A lone phenylalanine sits on a loop of the target, the FeoA-like domain of a ferrous iron transporter protein from Eubacteriales, at a site that also takes in strands and helices. The binder is a nanobody.

Target sequence: MYSLVDASLNTLHTIKWNICSDEKMSLLEKLGLVQGAKVSVIASYFGNVIVSVNGKRIAIEKDTAERVKV

Starting nanobody: EVQLVESGGGVVQPGGSLRLSCAASGFTFSRNSMYWYRQAAGIERELIASITASGSTDYVDSVKGRFTISRDNSENTMYLQMNSLRAEDTGLYYCAKRRSILGIAVLDEGPNFYWGQGTLVTVSS

This is the structural model for those sequences.
């Protein structure tokens, strides 16, 4: 198990869980970043990631990306 | 409404030091990652340093060990301490904030960053 920060680029990962605040969790859920969701990490820089999920590209800052496990 | 104002640039000799400041308003500073970019003549802006809301920092290799990014959340201000300056550090320095909510942004919905107007750093002998 590892975070989005350490996930291999351009491959499909399944979200296992996250340990974000309730505010962040609600936002992530609205964007489709829920347990069981398939995501692809398309770019990474300074621990920040850009992911593709449900046809959307979403930038996630390092502090949050570290807490999303795949 | 988001405003970023850089200051502290100037003319300095090689080996010298400068401290840049970025005064921020129009958002909850303490909850946002902040970035320093620079732009030399004829080159696109390059990211040089970042600091997260929690205070974790990252740097490109060309400035590691010479530049230090920091923040003061009580003053809504980010800093860049630049030491051992070289001629290649000459350029316009920008602070930046990603357009995001809680560190999360959908990239297909407008500009990705807010920028200041920049502060000029000239390193010349």
């Amino acid at each position: 198990m590892y975070s989005l920060v350490d996930a291999s680029l351009n491959t499909l990962h399944t979200i296992k869980w996250n340990i974000c605040s309730d505010e962040k969790m609600s936002l992530l859920e609205k964007l489709g970043l829920v347990q069981g969701a398939k995501v692809s990490v398309i770019a990474s820089y300074f621990g920040n990631v850009i992911v593709s999920v449900n046809g959307k590209r979403i930038a996630i800052e390092k502090d949050t990306a570290e807490r999303v496990k795949v | 409404e988001v405003q970023l104002v850089e200051s502290g640039g100037g003319v300095v000799q090689p080996g010298g030091s400068l401290r840049l400041s970025c005064a921020a308003s129009g958002f909850t500073f303490s909850r946002n990652s902040m970035y320093w970019y620079r732009q030399a003549a004829g080159i696109e802006r390059e990211l040089i340093a970042s600091i997260t809301a929690s205070g974790s920092t990252d740097y490109v290799d060309s400035v590691k060990g010479r530049f230090t990014i920091s923040r003061d959340n009580s003053e809504n201000t980010m800093y860049l301490q630049m030491n051992s300056l070289r001629a290649e550090d000459t350029g316009l320095y920008y602070c930046a904030k990603r357009r995001s909510i809680l560190g999360i942004a959908v990239l297909d919905e407008g500009p990705n960053f807010y920028w200041g107007q920049g502060t000029l750093v000239t390193v010349s002998s």

Every structure and binding effect described here is computed, not measured. Numbering runs sequentially along each chain, without an antibody scheme, and residues belong to the nanobody unless marked as the target's. Each design is built on the running best and compared with it.

## Design 1

R31->Q and Y35->H change CDR1 of the starting nanobody, which cannot be placed on the target reliably enough to assign contacts. The pair is predicted to strengthen binding, and both are carried forward. Neither new residue keeps a steady contact with the target, so the contacts leave the gain unexplained.

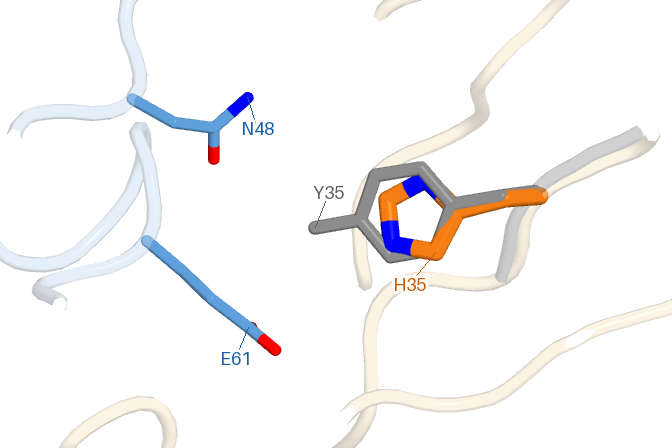
Y35->H near target N48 and E61, with the old side chain gray, the new one orange and target residues blue. Only one of the repeated predictions is pictured each time, with dashes for its possible hydrogen bonds; the text counts only contacts that most of the models share.

## Design 2

R98->L replaces a CDR3 arginine that hydrogen-bonds to target Y45 and rests against target A59. Computed binding goes up sharply, and L98 joins the running best. The leucine lies against target A59 and E61, while the S33 backbone loses its hydrogen bond to that glutamate. A compact nonpolar side chain probably fits here better than a long, charged one.

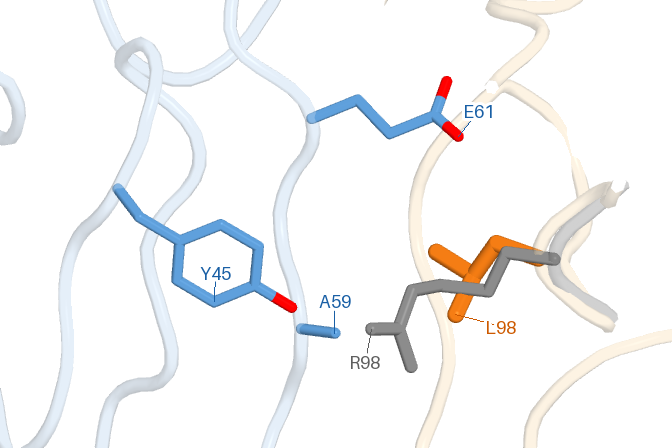
R98->L with target Y45, A59 and E61.

## Design 3

F113->Y adds a hydroxyl to a CDR3 ring that only grazes target Y45. The modelled interaction is essentially unchanged, so F113 stays. The tyrosine does hydrogen-bond to target Y45, but that may merely repay the cost of taking both groups out of water.

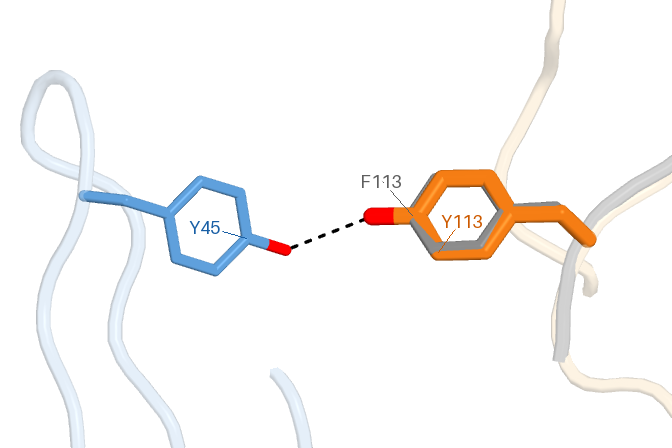
F113->Y beside target Y45.

## Design 4

S54->K removes a CDR2 serine that hydrogen-bonds to target D63 through backbone and side chain. I104->W enlarges a CDR3 residue seated on target L27, L28 and T64. This design is expected to be a weaker binder and is set aside.

K54 touches target D63 without the hydrogen bonds, and W104 reaches target L27, L28, L31 and I60. S33 and H35 gain contacts while S56, I101 and L102 lose some, suggesting a shifted fit that the extra nonpolar surface does not pay for.

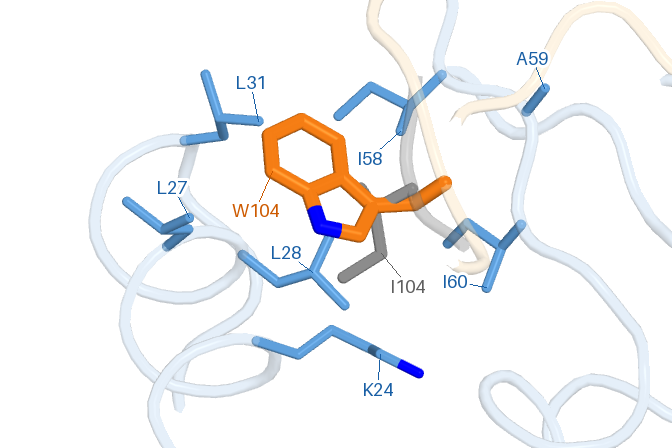
I104->W among target L27, L28, L31 and I60.

## Design 5

In CDR3, L102->V shortens a leucine lying on target E23 and K24, and G103->L adds a side chain where the backbone hydrogen-bonds to the backbone of target E61. Together they are predicted to destabilize the complex severely. No reliable arrangement emerges, perhaps because such a close backbone approach leaves no room for leucine.

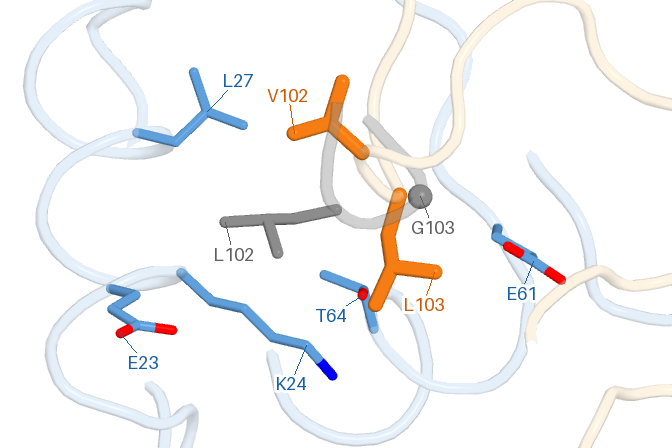
G103->L and L102->V with target E23, K24, L27, E61 and T64.

## Design 6

S50->G strips a CDR2 side chain that meets target F46, and I101->L reshapes a CDR3 contact with target L27. The modelled interaction gets much weaker. L101 still touches target L27, now joined by L102, but G50 hardly reaches the phenylalanine, and T52, S56 and D58 all let go of target K62. That pattern suggests a loosened CDR2, though neither substitution is tested alone.

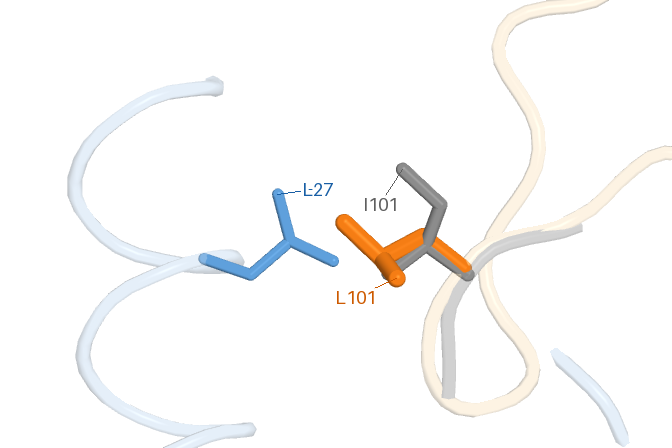
I101->L next to target L27.

## Design 7

G103->R, on its own, replaces the glycine paired with the backbone of target E61. Computed binding goes down steeply, and the nanobody has no dependable placement. Even with acidic target residues nearby, a positive side chain does not help, so this position probably needs glycine's small size or backbone freedom.

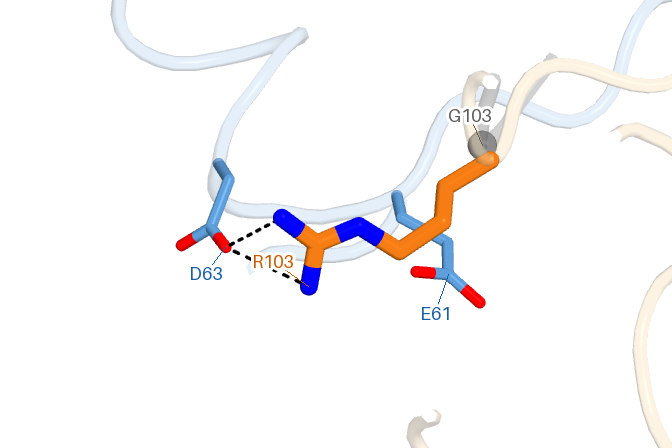
G103->R near target E61 and D63.

## Design 8

S33->Y puts a ring in CDR1, where serine just brushes target E61. L98->F puts another in CDR3, where leucine contacts target A59 and E61. The result is expected to be a far weaker binder. Its position on the target is uncertain, and crowding around the glutamate is a plausible cause.

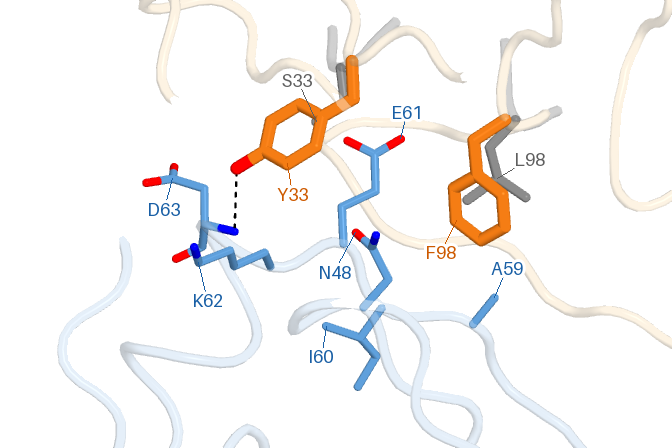
S33->Y and L98->F with target N48, A59, E61 and their neighbours.

## Design 9

Y59->H alters a CDR2 residue at the fringe of target F46, while L102->I changes the branching of the side chain on target E23 and K24. The pair is predicted to weaken binding. H59 remains marginal, I102 keeps its partners and adds target L27, and the S33 backbone gains a hydrogen bond to target E61. These contacts do not account for the loss.

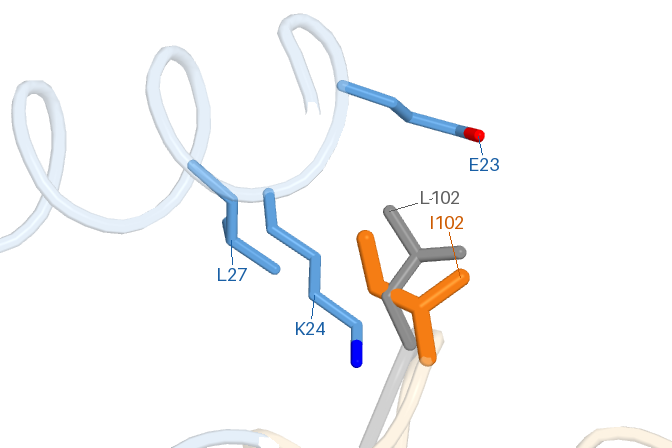
L102->I against target E23, K24 and L27.

## Design 10

D58->G removes a CDR2 aspartate that leans on target F46 and forms a salt bridge with target K62. I101->E puts a charge on the residue touching target L27. Computed binding goes down. G58 has no salt bridge and scarcely meets the ring, while E101 still lies on the leucine. Either the lost charge pair or a carboxylate against nonpolar surface could be responsible.

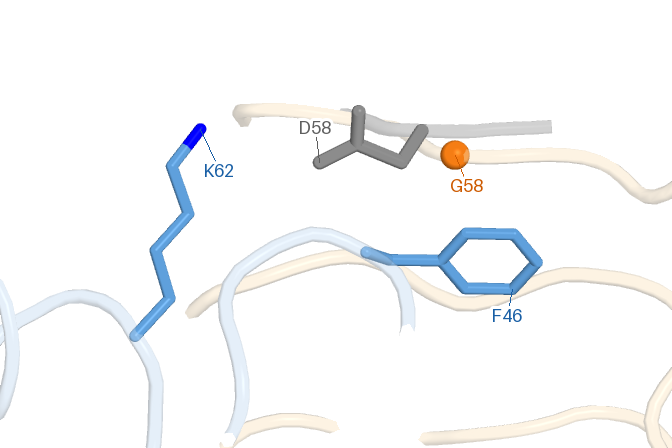
D58->G with target F46 and K62.

## Design 11

S33->E brings an acid to the serine position skimming target E61. A105->I enlarges a CDR3 residue whose backbone hydrogen-bonds to that of target A59. The modelled interaction gets far weaker, with no trustworthy geometry to inspect. Repulsion between the glutamates is one possibility, and a poor fit for isoleucine's branch beside the backbone is another.

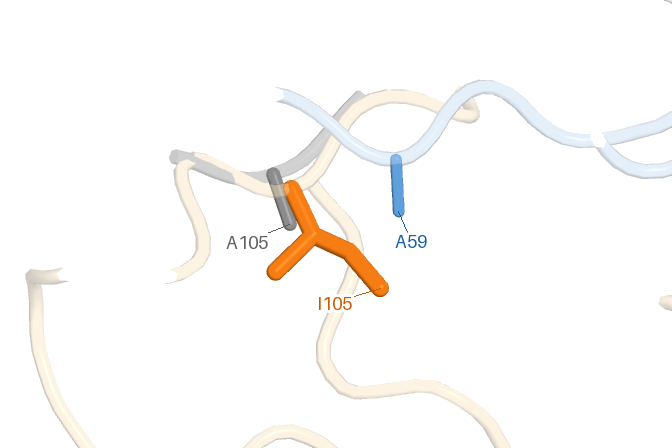
A105->I beside target A59.

## Design 12

G103->V and A105->P change the residues that pair with the backbone of target E61 and A59, respectively. They are predicted to weaken binding greatly, and no clear binding mode remains. Proline lacks the amide hydrogen used in strand pairing, though losing the glycine may be enough by itself.

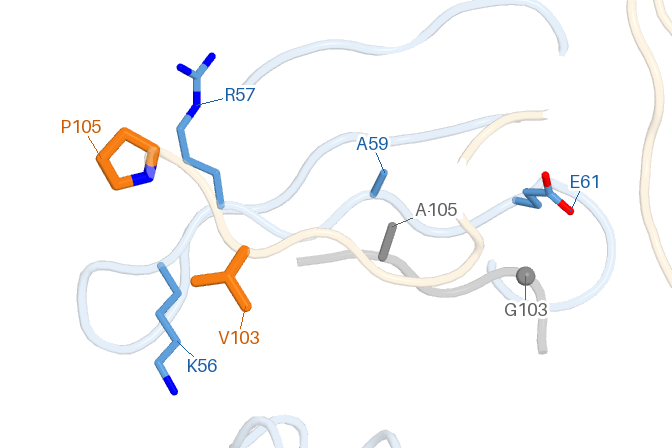
G103->V and A105->P laid onto the earlier design's pose, with target K56, R57, A59 and E61.

## Design 13

S50->L adds bulk against target F46, and L102->N makes the residue on target E23 and K24 shorter and polar. Computed binding drops a long way, leaving the complex poorly defined. Leucine may crowd the phenylalanine, and asparagine may cover the nonpolar stems of those helix side chains badly.

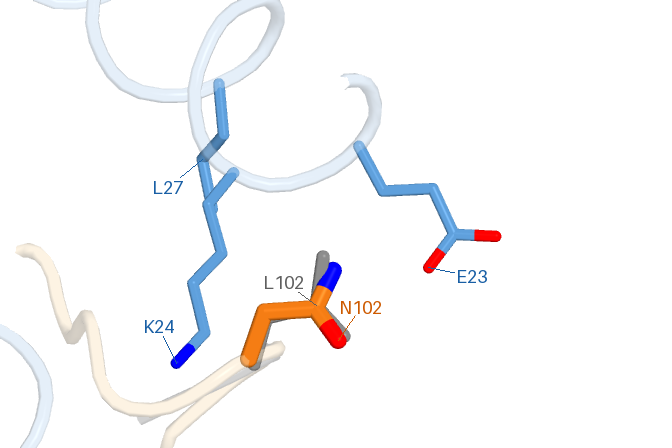
L102->N near target E23, K24 and L27.

## Design 14

D58->K reverses the charge that sits by target F46 and pairs with target K62, while L102->V trims the contact with target E23 and K24. This is expected to be a much weaker binder, and it cannot be placed with confidence. Lysine facing lysine is a likely penalty, although the valine may contribute too.

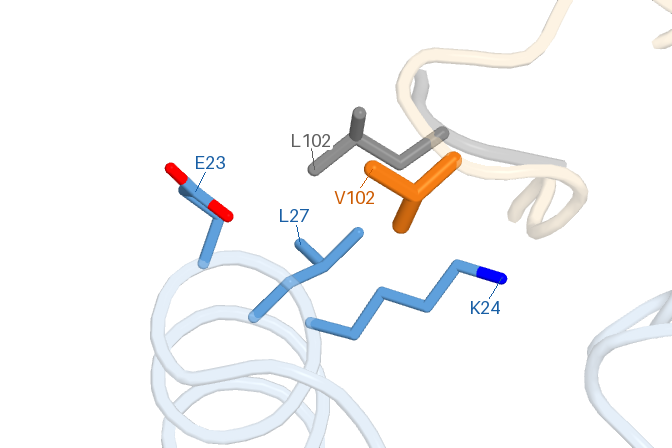
L102->V with target E23, K24 and L27.

## Design 15

G103->R, opposite target E61, now comes with L107->V. That CDR3 leucine nestles among target I50, R57 and A59 and pairs with the arginine's backbone. The combination is predicted to destabilize the complex greatly, and its contacts cannot be assigned. Since G103->R does similar harm alone, this says little about V107.

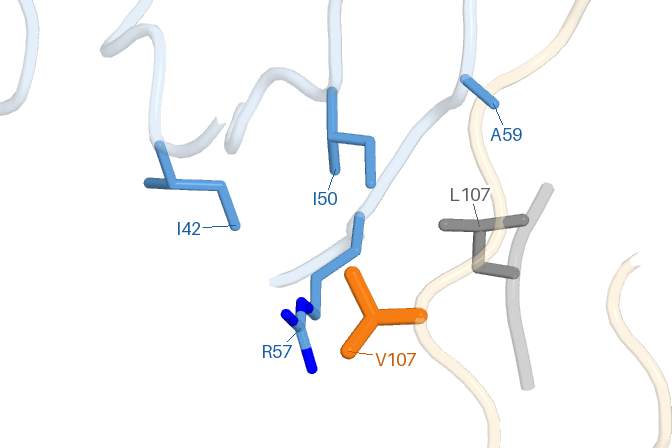
L107->V laid onto the earlier design's pose, with target I42, I50, R57 and A59.

## Design 16

A105->V changes the backbone partner of target A59, and L107->F enlarges the side chain on target I50, R57 and A59. The modelled interaction becomes much weaker, and no settled orientation is found. The ring may be too large for the leucine's seat, or valine's branch may sit badly beside the paired backbones.

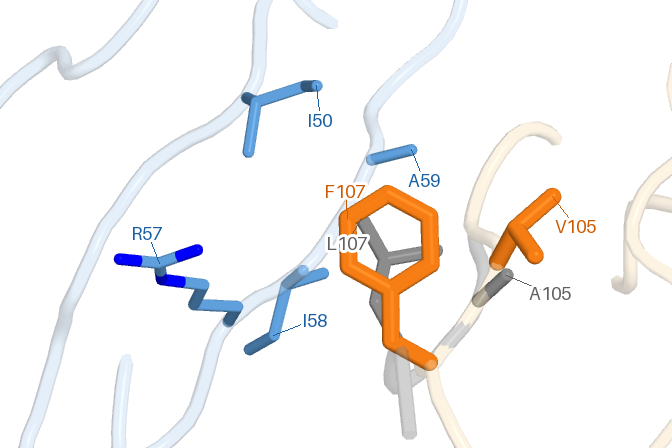
L107->F and A105->V with target I50, R57, I58 and A59.

## Design 17

H35->Y restores the original CDR1 tyrosine where histidine only just reaches target N48. A105->L lengthens the residue paired with target A59. Computed binding goes up, and both substitutions enter the running best.

Y35 hydrogen-bonds to target N48 and E61 and lies against the glutamate, while L105 keeps the backbone bond. S100 also gains a hydrogen bond to target E61, as does the L102 backbone to target T64. This polar network plausibly explains the gain, but neither substitution can be credited alone. Tyrosine's removal was part of an earlier gain, so its value may depend on neighbours such as L98, or that gain may have come from Q31.

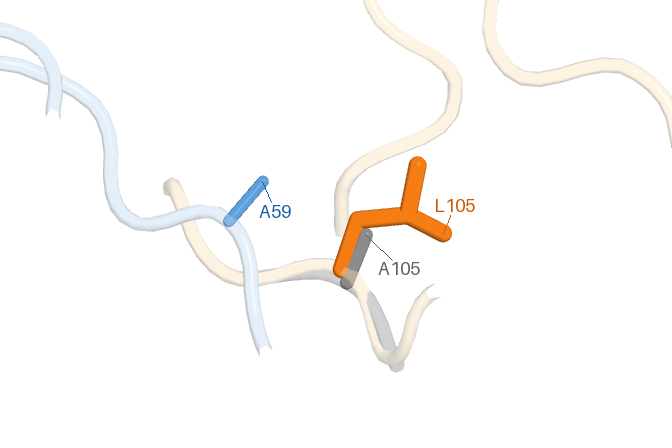
A105->L beside target A59.

## Design 18

In CDR3, S100->N alters the serine that now hydrogen-bonds to target E61, and V106->A cuts back a contact with target L31. A large weakening of binding is predicted, with no reliable picture of the interface. A disturbed polar network, lost nonpolar contact or both could explain it.

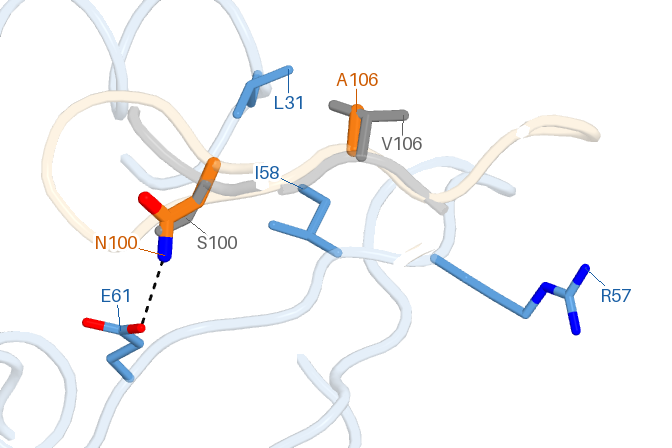
V106->A and S100->N with target L31, R57, I58 and E61.

## Design 19

A53->P changes a CDR2 residue whose backbone hydrogen-bonds to target D63, and G103->V replaces the glycine paired with target E61. The design is expected to be a far weaker binder, so the running best stands. No convincing complex forms in the model. Proline cannot donate a backbone hydrogen bond, and valine probably meets the same obstacle as the other replacements for G103.

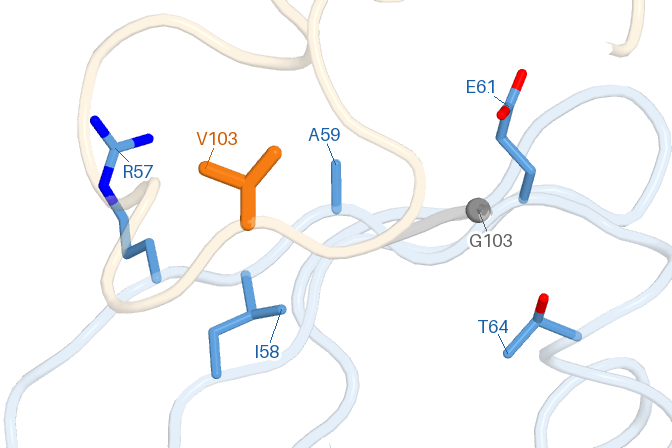
G103->V laid onto the earlier design's pose, with target R57, I58, A59, E61 and T64.

## What the predictions favor

The overall best is design 17, which differs from the start by R31->Q, R98->L and A105->L. It is expected to be a far stronger binder than the starting nanobody, and its interface is modelled with confidence.

Final sequence: EVQLVESGGGVVQPGGSLRLSCAASGFTFSQNSMYWYRQAAGIERELIASITASGSTDYVDSVKGRFTISRDNSENTMYLQMNSLRAEDTGLYYCAKLRSILGILVLDEGPNFYWGQGTLVTVSS

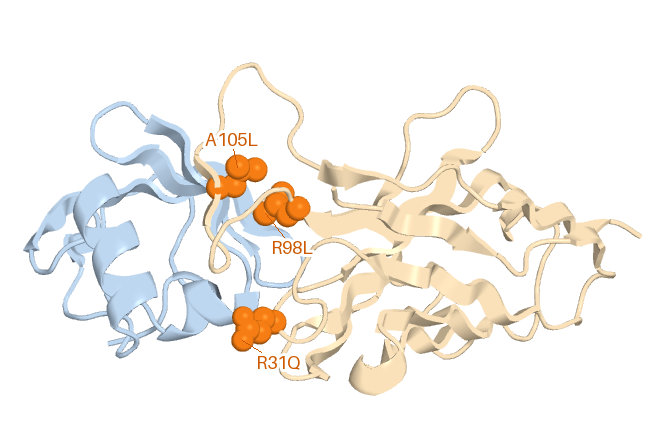
The whole final complex, with the target pale blue, the binder pale orange and side chains that differ from the start as orange spheres.

The predictions favor a CDR3 that runs along the target like an added strand, with G103, L105 and L107 bonded to the backbone of target E61, A59 and R57. Aliphatic side chains flank this pairing: L102, I104 and V106 cover the helix bearing target L27, L28 and L31, and L107 rests on target I50. Beside target E61, position 98 does much better with leucine than arginine, while Y35 and S100 supply hydroxyls. CDR2 contributes small or polar residues, with S50 against target F46, S56 and acidic D58 at target K62, and T52, A53 and S54 bonded to target D63.

The clearest thing to avoid is a side chain at position 103. Other warnings come from paired substitutions and are less certain: replacing L102, losing the acid at 58, putting proline or a beta-branched residue at 105, and adding aromatic bulk at 98, 104 or 107. An extra contact alone does not assure better computed binding, and the favored design keeps the backbone pairing and the CDR2 polar contacts together.